Substitutions in a minibinder designed against ribosome-binding factor A

The target was ribosome-binding factor A from Chloroflexota.

Target sequence: MYDRMDSVNSLLKKEISRVVHDEVKDPRLAKLTSIVSVETSRNLQTATVYVSVMGEPSEKRKTIKGLNSATGFIHRVLRRSLDIRSIPRITFVLDDSLDRAEKISELIDSISKRQGSYPTEPVEGHNQFLIK

Starting binder sequence: DENMRRSAIADQALSEILELIAYAATLPATQEQMDRLGRLVRRFFRYANPKQDADQYRFVLLLLRKLRALLATNPKFAEEAEQAQELVEIAASN

A model of the two together, with the target as the first chain:
């Protein structure tokens, strides 16, 4: 069965990705910024755009701020480039699918700083957050 | 669908890679853990799509490089560091 919302979400994802990479010239955007998914409301009034950003927490915050500051521009470009009746209001939020990976990157860096060499015994404290 | 099934396999492999690297960074790595990491890395690159999963590709490479560098700081784990280097080379070739 065809799902109109899946088609709209896919179309928006593709075009928002293009606009963000090709037309948004904001220095706050981190180089490793990807549009992960789009969730559009049934009435097409709003869309939440999940964004993966790889970098330091400050770079992530700057990227999200930059994207959300540019939503008016992005909406205007989308309205000109897409053949759909109305373009929803867009809000960008961080996707946490890569947050685990970045926390692990920070963990490794912190172990290197504190000890200078790979430990022969379990690292105290950090295990509580990573052991399942 | 075949593409959805392959994506799910790649996502699960990625999740297990992340968990295992975190354990290896915080607990002394064993040969069994390094062997399992190797199988997971190979599985991820077998099922992942380089055009759709580009960020995941780069991130797996980044973490493997960091794990190798960490292991290499302790001569007792030279064999594990060499195993990690082999995985870095696999990741870099994709």
């Amino acid at each position: 069965m065809y799902d109109r919302m899946d088609s709209v979400n896919s179309l928006l994802k593709k075009e928002i990705s293009r606009v963000v990479h090709d037309e948004v010239k904001d220095p706050r955007l981190a180089k490793l910024t990807s549009i992960v998914s789009v969730e559009t409301s049934r009435n097409l009034q709003t869309a939440t755009v999940y964004v993966s950003v790889m970098g330091e927490p400050s770079e992530k915050r700057k990227t999200i701020k930059g994207l959300n500051s540019a939503t008016g521009f992005i909406h205007r470009v989308l309205r000109r480039s897409l053949d759909i009746r109305s373009i929803p209001r867009i809000t960008f939020v961080l996707d946490d699918s890569l947050d685990r990976a970045e926390k692990i990157s920070e963990l490794i860096d912190s172990i290197s700083k504190r000890q200078g060499s790979y430990p022969t015994e379990p690292v105290e404290g950090h295990n509580q957050f990573l052991i399942k | 669908d075949e593409n959805m099934r392959r994506s799910a396999i790649a996502d699960q492999a990625l999740s297990e890679i992340l968990e295992l690297i975190a354990y290896a960074a915080t607990l002394p790595a064993t040969q069994e853990q390094m062997d399992r990491l190797g199988r997971l890395v190979r599985r991820f690159f077998r099922y992942a799509n380089p055009k759709q999963d580009a960020d995941q590709y780069r991130f797996v490479l980044l973490l493997l490089r960091k794990l190798r560098a960490l292991l290499a700081t302790n001569p007792k784990f030279a064999e594990e560091a060499e195993q990690a280097q082999e995985l870095v080379e696999i990741a870099a070739s994709n």

Every statement about binding derives from a computed interface; neither structures nor outcomes were measured.

In trial 1, the I21Y form of the binder was predicted to grip the target less tightly than the starting design, which served as the reference. Binder I21, in helix 1, had grazed target I104 and I108. The variant could not be placed reliably on the target, so it is only an inference that a bulky, partly polar ring suited this aliphatic patch poorly. The substitution was dropped.

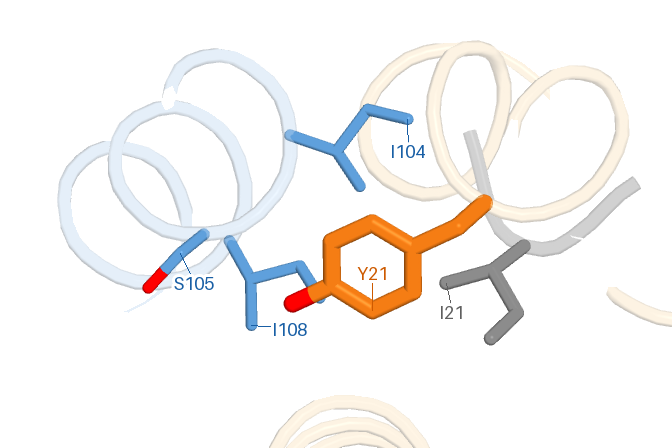
I21Y overlaid on the earlier pose near target I104, S105 and I108, with the old side chain in gray, the new one in orange and target residues in blue. Only one of the repeated predictions is pictured each time, with dashes for its possible hydrogen bonds; a bond that most other predictions lack is treated as absent in the text.

In trial 2, when R58M/K66Y was introduced into helix 3, the modelled complex was weaker, and the reference was retained. Binder R58 had only brushed target L32, whereas K66 had hydrogen-bonded to target S105, lain against I108 and formed a salt bridge with D109. Loss of these lysine contacts was a plausible cause, but the variant's pose was uncertain and neither substitution was tested alone.

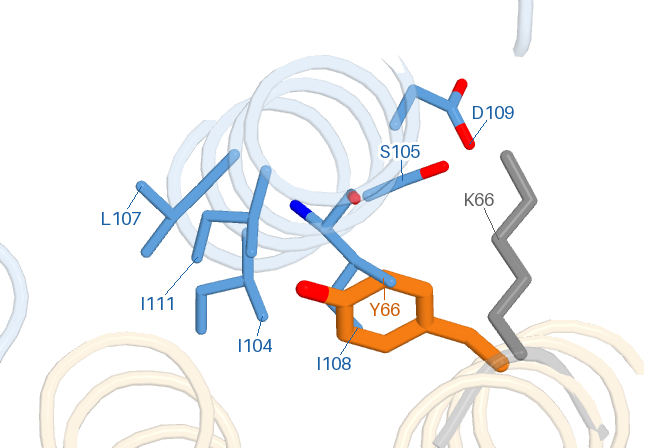
K66Y overlaid on the earlier pose near target S105, I108 and D109.

In trial 3, the L63V variant underperformed the reference in predicted binding and was discarded. Binder L63, in helix 3, had rested against A101, I104 and S105 of a target helix. The shorter, β-branched valine probably fitted that surface less well, although no dependable pose was obtained to show it.

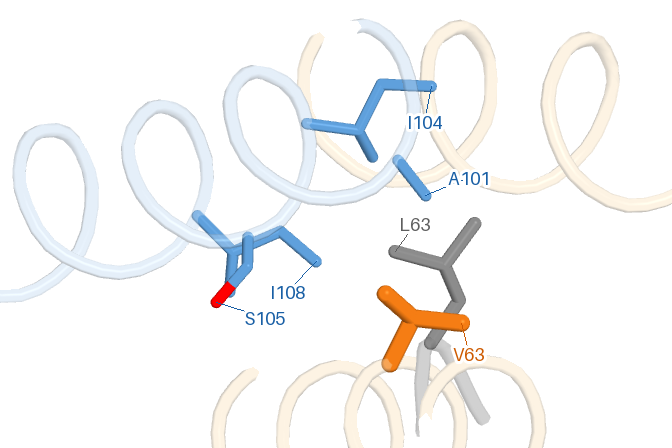
L63V beside target A101, I104, S105 and I108.

In trial 4, E19D/F59A was evaluated for its effect on binding, and the prediction was favorable. In binder helix 1, E19 had scarcely reached target R100 and K132, while the shorter D19 formed salt bridges with both. In helix 3, F59 had lain against target M54, A101 and E102, while A59 only skimmed L98 and A101. Binder L14 and L18 gained contact with target S97, and binder Q56 with target L98, as binder D55 lost its hydrogen bond to target S34. Removing the ring may have let the helices settle differently, but the two effects could not be separated. This variant became the reference.

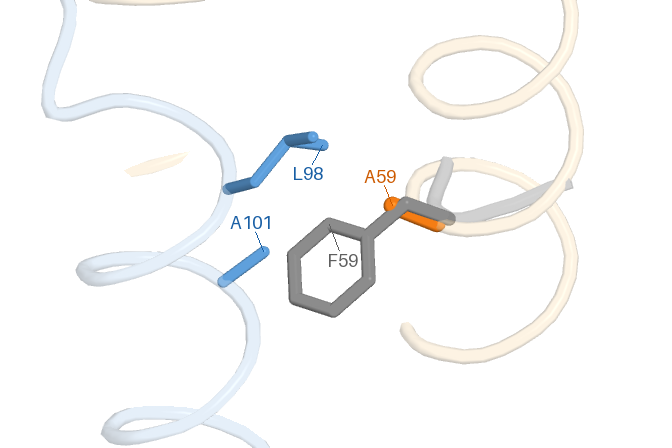
F59A near target L98 and A101, with the earlier binder overlaid on the new pose.

In trial 5, the Q52R/K76Y form was predicted to hold the target about as tightly as the reference and was not kept. Both positions lay in binder loops. Q52 had lacked a stable contact, whereas R52 met target S37 and formed a salt bridge with E39; residue 76 grazed target T120 either way. New contacts elsewhere, including a hydrogen bond from binder S7 to target E39, may have been offset by loss of the bridge between binder D19 and target K132.

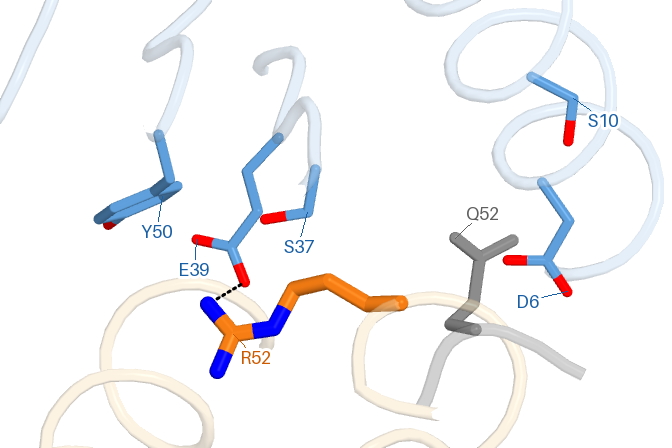
Q52R near target S37, E39 and Y50.

In trial 6, introducing T73S at the end of helix 3 left the computed strength of the complex essentially unchanged. Serine kept threonine's contact with target S117 and its hydrogen bond to the target Y118 backbone, suggesting that the methyl group was dispensable. Binder L14 lost contact with target S97, and binder D19 its bridge to target K132. Threonine was retained.

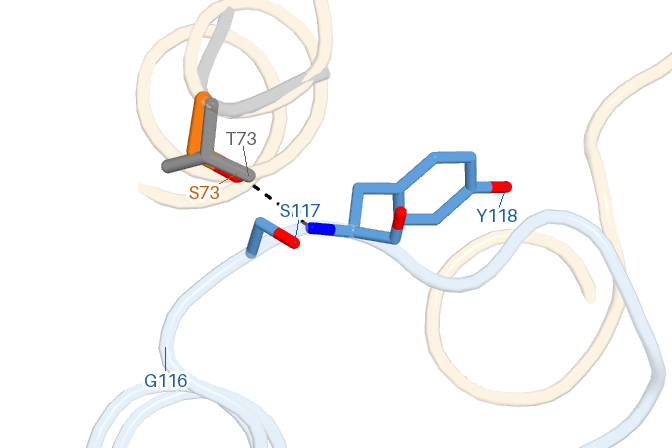
T73S near target G116, S117 and Y118, with the earlier binder overlaid on the new pose.

In trial 7, the D11R variant far outperformed the reference in predicted binding. Binder D11, in helix 1, had made no persistent contact. R11 formed salt bridges with target E39 and D95, hydrogen-bonded to S37 and lay against Y50. A long cationic side chain thus replaced a short anionic one opposite an acidic patch, which probably explained the gain. Nearby, binder M4 and S7 engaged target E39, and binder N3 hydrogen-bonded to target D3. D11R was carried into the new reference.

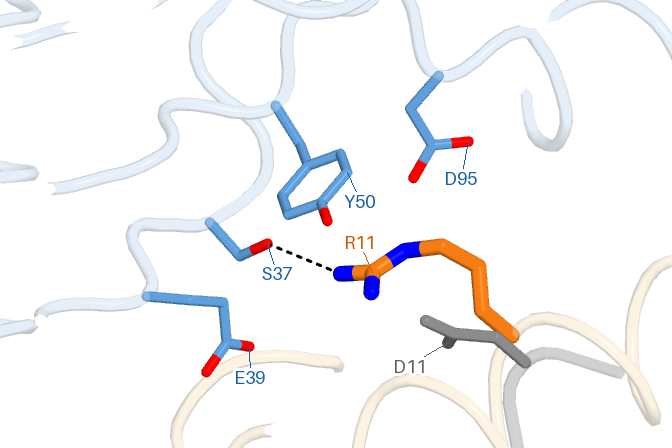
D11R beside target S37, E39, Y50 and D95.

In trial 8, L62R was assessed, and its predicted effect on binding was neutral. Binder L62, in helix 3, had lightly touched target S105, and R62 formed a salt bridge with target E102. Such a pair may do little more than repay the cost of desolvating its charges. The reference stood.

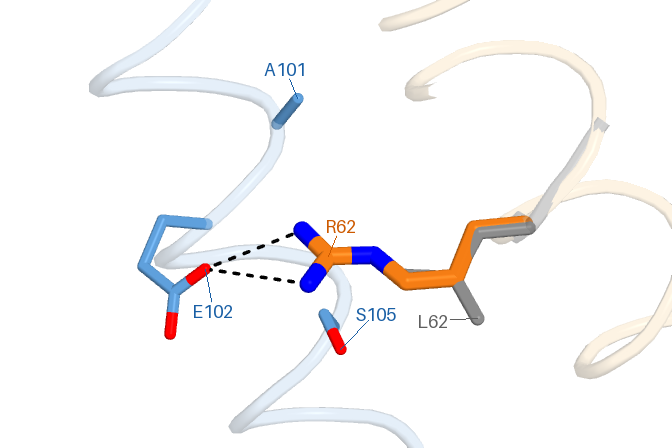
L62R near target A101, E102 and S105.

In trial 9, the A24F form was expected to grip about as tightly as the reference and was set aside. This helix 1 residue hydrogen-bonded to target Y118 through its backbone with either side chain, and the ring added no contact. Binder A25 exchanged target I108 for L107, which binder T26 ceased to touch.

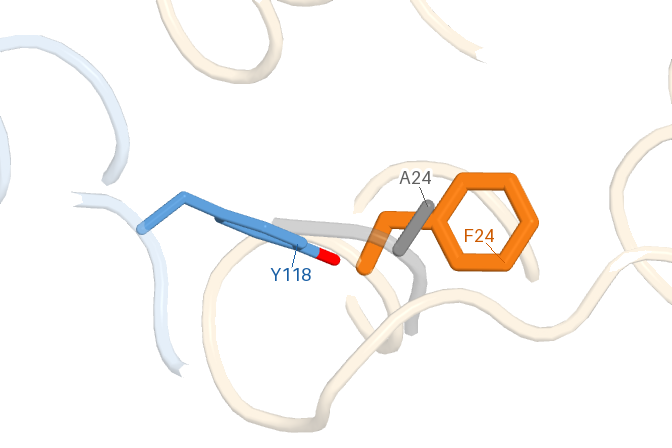
A24F beside target Y118.

In trial 10, with S15D introduced into helix 1, the modelled complex was no different in strength. The side-chain hydrogen bond to target R100 became a salt bridge, and the backbone hydrogen bond persisted. Either polar group apparently served this arginine adequately, and serine was retained.

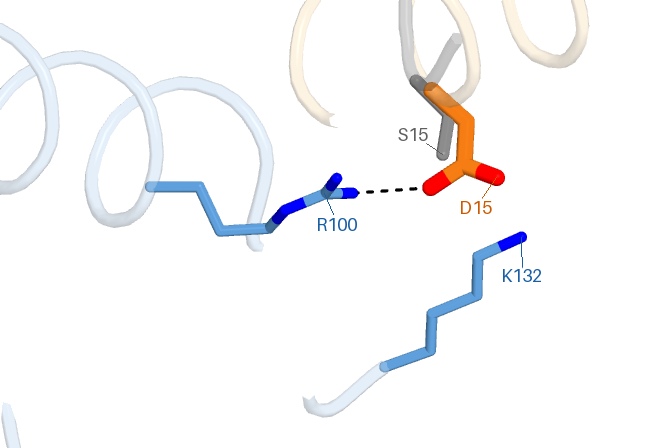
S15D near target R100 and K132.

In trial 11, predicted binding of the A25F variant paralleled that of the reference. In helix 1, F25 kept alanine's contact with target I108, reached I111 and made a backbone hydrogen bond to H126. However, binder T26 lost target L107, and binder L27 lost its backbone hydrogen bond to target Y118. Gains and losses may have cancelled, and the substitution was not adopted.

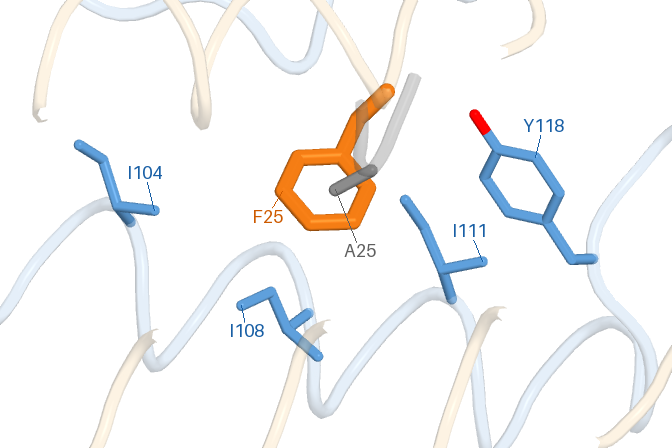
A25F near target I104, I108, I111 and Y118.

In trial 12, N3D was evaluated, and the computed effect on binding was neutral. Binder N3, in helix 1, had hydrogen-bonded to target D3. The new aspartate formed a salt bridge with target R42 but sat close to the like charge of target D3, so attraction and repulsion plausibly balanced. The reference was unchanged.

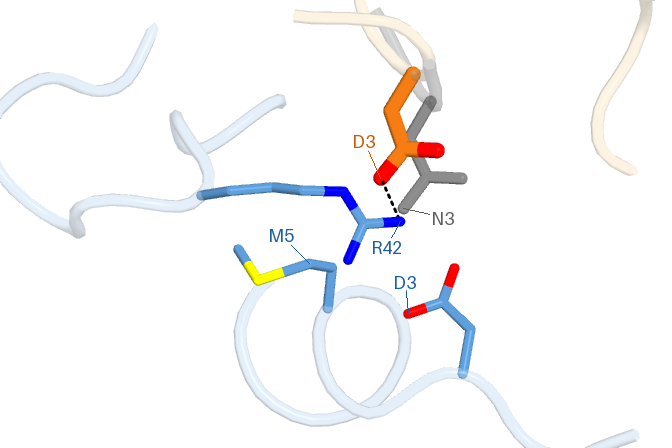
Binder N3D near target D3, M5 and R42.

In trial 13, the R11P/Q56V form was predicted to grip the target far less tightly and was rejected. Binder P11 only grazed target E39, giving up the arginine's salt bridges and its contacts with target S37 and Y50. Binder N3, M4 and S7 also lost contacts. In helix 3, V56 touched target L98 as Q56 had. The substitutions were not separated, but trial 7 pointed to loss of the arginine as a likely contributor, perhaps compounded by proline distorting helix 1.

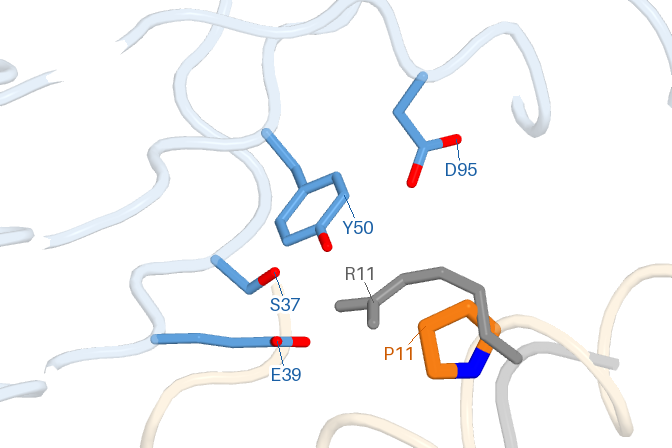
R11P beside target S37, E39, Y50 and D95.

In trial 14, when L63F was introduced, the predicted complex was weaker, and leucine was retained. F63 still met target A101, I104 and S105, but binder A25 and L70 lost target I108, and binder Q56 lost target L98. The larger ring may have held the neighboring surfaces apart. Together with L63V, this suggested a site matched to the size and shape of leucine.

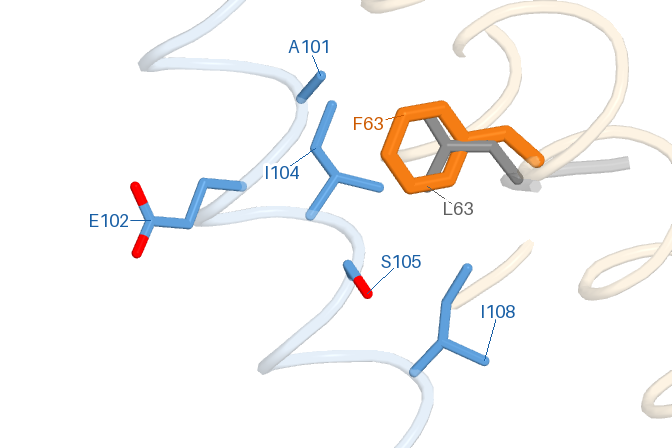
L63F beside target A101, I104, S105 and I108.

In trial 15, the Y23R variant roughly matched the reference in computed binding and was not kept. Neither residue at this helix 1 position held a stable target contact in this comparison, which probably explained the tolerance. Binder A25 lost contact with target I108 without evident cost.

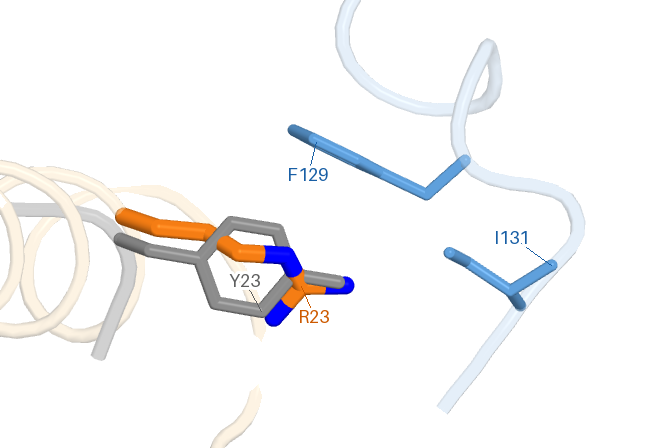
Y23R near target F129 and I131.

In trial 16, L20V was examined for its effect on binding, and the prediction was neutral. Neither leucine nor valine consistently engaged the target from this helix 1 position, although binder Q56 lost contact with target L98. The reference stood.

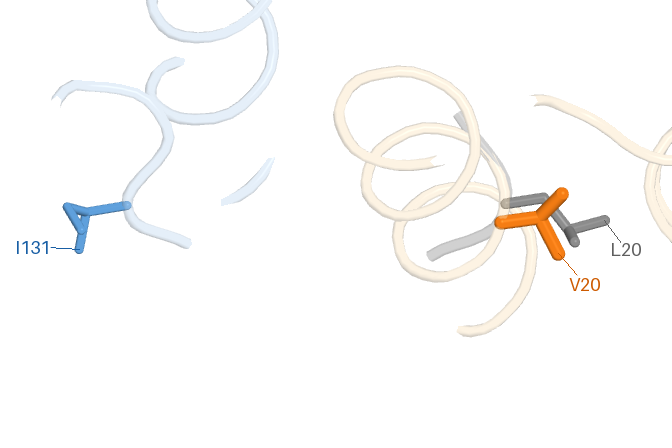
L20V near target I131.

In trial 17, the D53F form was predicted to grip the target more tightly and became the reference. Binder D53, in helix 3, had made no lasting contact, and F53 only brushed target E39, while binder Q56 gained a hydrogen bond to target D95. These contacts did not fully explain the gain. Removing a negative charge near the target's acidic patch may have helped.

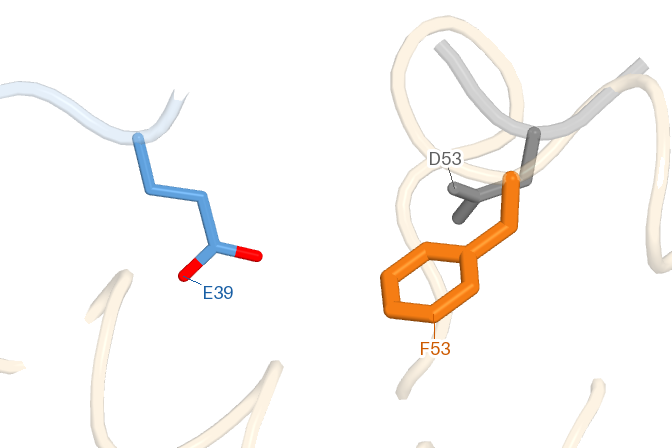
D53F near target E39.

In trial 18, introducing A22L into helix 1 gave a modelled complex of about the same strength. Leucine kept alanine's contact with target I104 and also reached F129 and L130 in the target's terminal loop. The contacts did not reveal why this added hydrophobic packing brought no benefit. Alanine was retained.

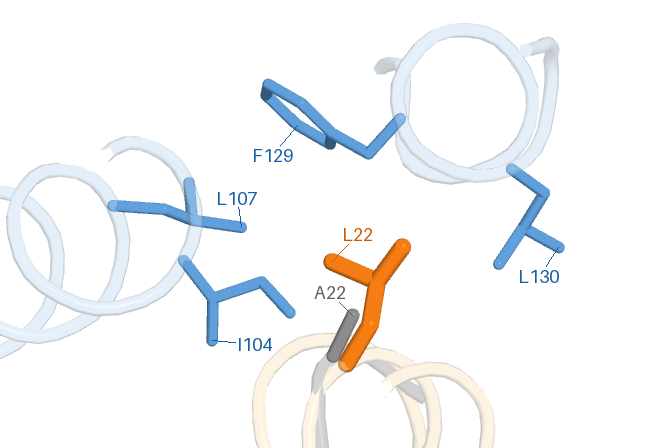
A22L near target I104, L107, F129 and L130.

In trial 19, the T73S variant, now made from the reference carrying R11 and F53, again paralleled its parent in predicted binding. The contact with target S117 and the hydrogen bond to the target Y118 backbone were preserved, consistent with either hydroxyl side chain sufficing. The substitution was not adopted.

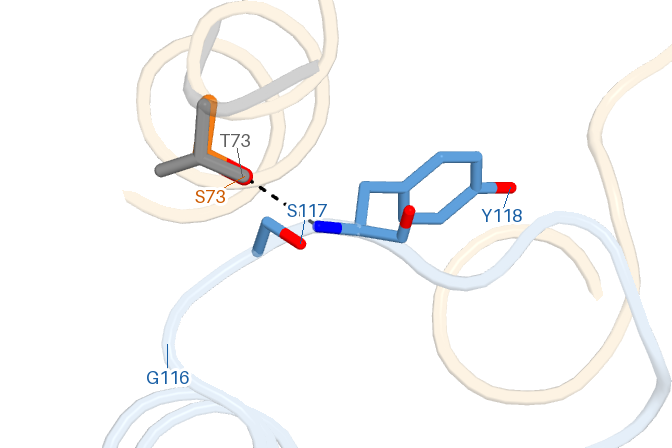
T73S near target G116, S117 and Y118.

The highest-ranked design in the series was the trial 17 variant, D11R/E19D/D53F/F59A relative to the start. Its interface was modelled with confidence, and its predicted binding was far better than that of the starting design.

Final binder sequence: DENMRRSAIARQALSEILDLIAYAATLPATQEQMDRLGRLVRRFFRYANPKQFADQYRAVLLLLRKLRALLATNPKFAEEAEQAQELVEIAASN

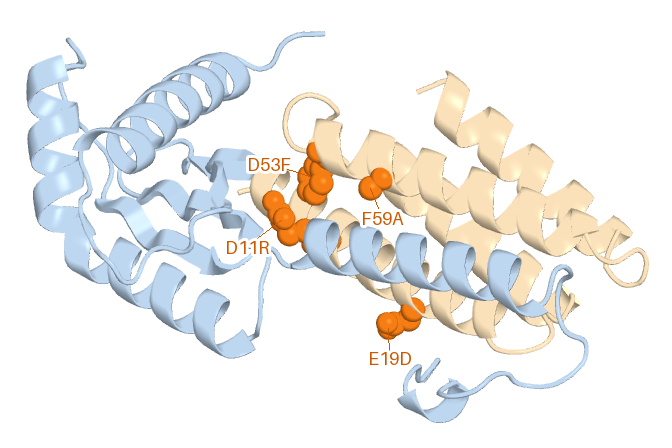
The final complex, with the target in pale blue, the binder in pale orange and the side chains of D11R/E19D/D53F/F59A as orange spheres.

Overall, the predictions favored a binder that answered the target's acidic patch at E39 and D95 with a long, positively charged side chain, arginine at binder position 11. They also favored phenylalanine over aspartate at binder position 53 near the same patch, and binder D19, facing target R100, in combination with a small A59. Along the target helix spanning A101 to I108, binder L18, A22, L63 and L70 supplied aliphatic packing, with leucine preferred at position 63, and binder K66 paired with target D109. The target loop from S117 to V123 was held by backbone hydrogen bonds from binder A24, T26, L27 and A29, a hydroxyl at binder position 73, and packing by binder L71, N74 and F77, although most of these positions were not varied.

The predictions disfavored aspartate at binder position 11, valine or phenylalanine at 63, tyrosine at 21, and the pairs R11P/Q56V and R58M/K66Y. Extra salt bridges from binder positions 3, 15, 52 and 62 and larger hydrophobic side chains at 22, 24 and 25 were tolerated, but brought no predicted gain in binding.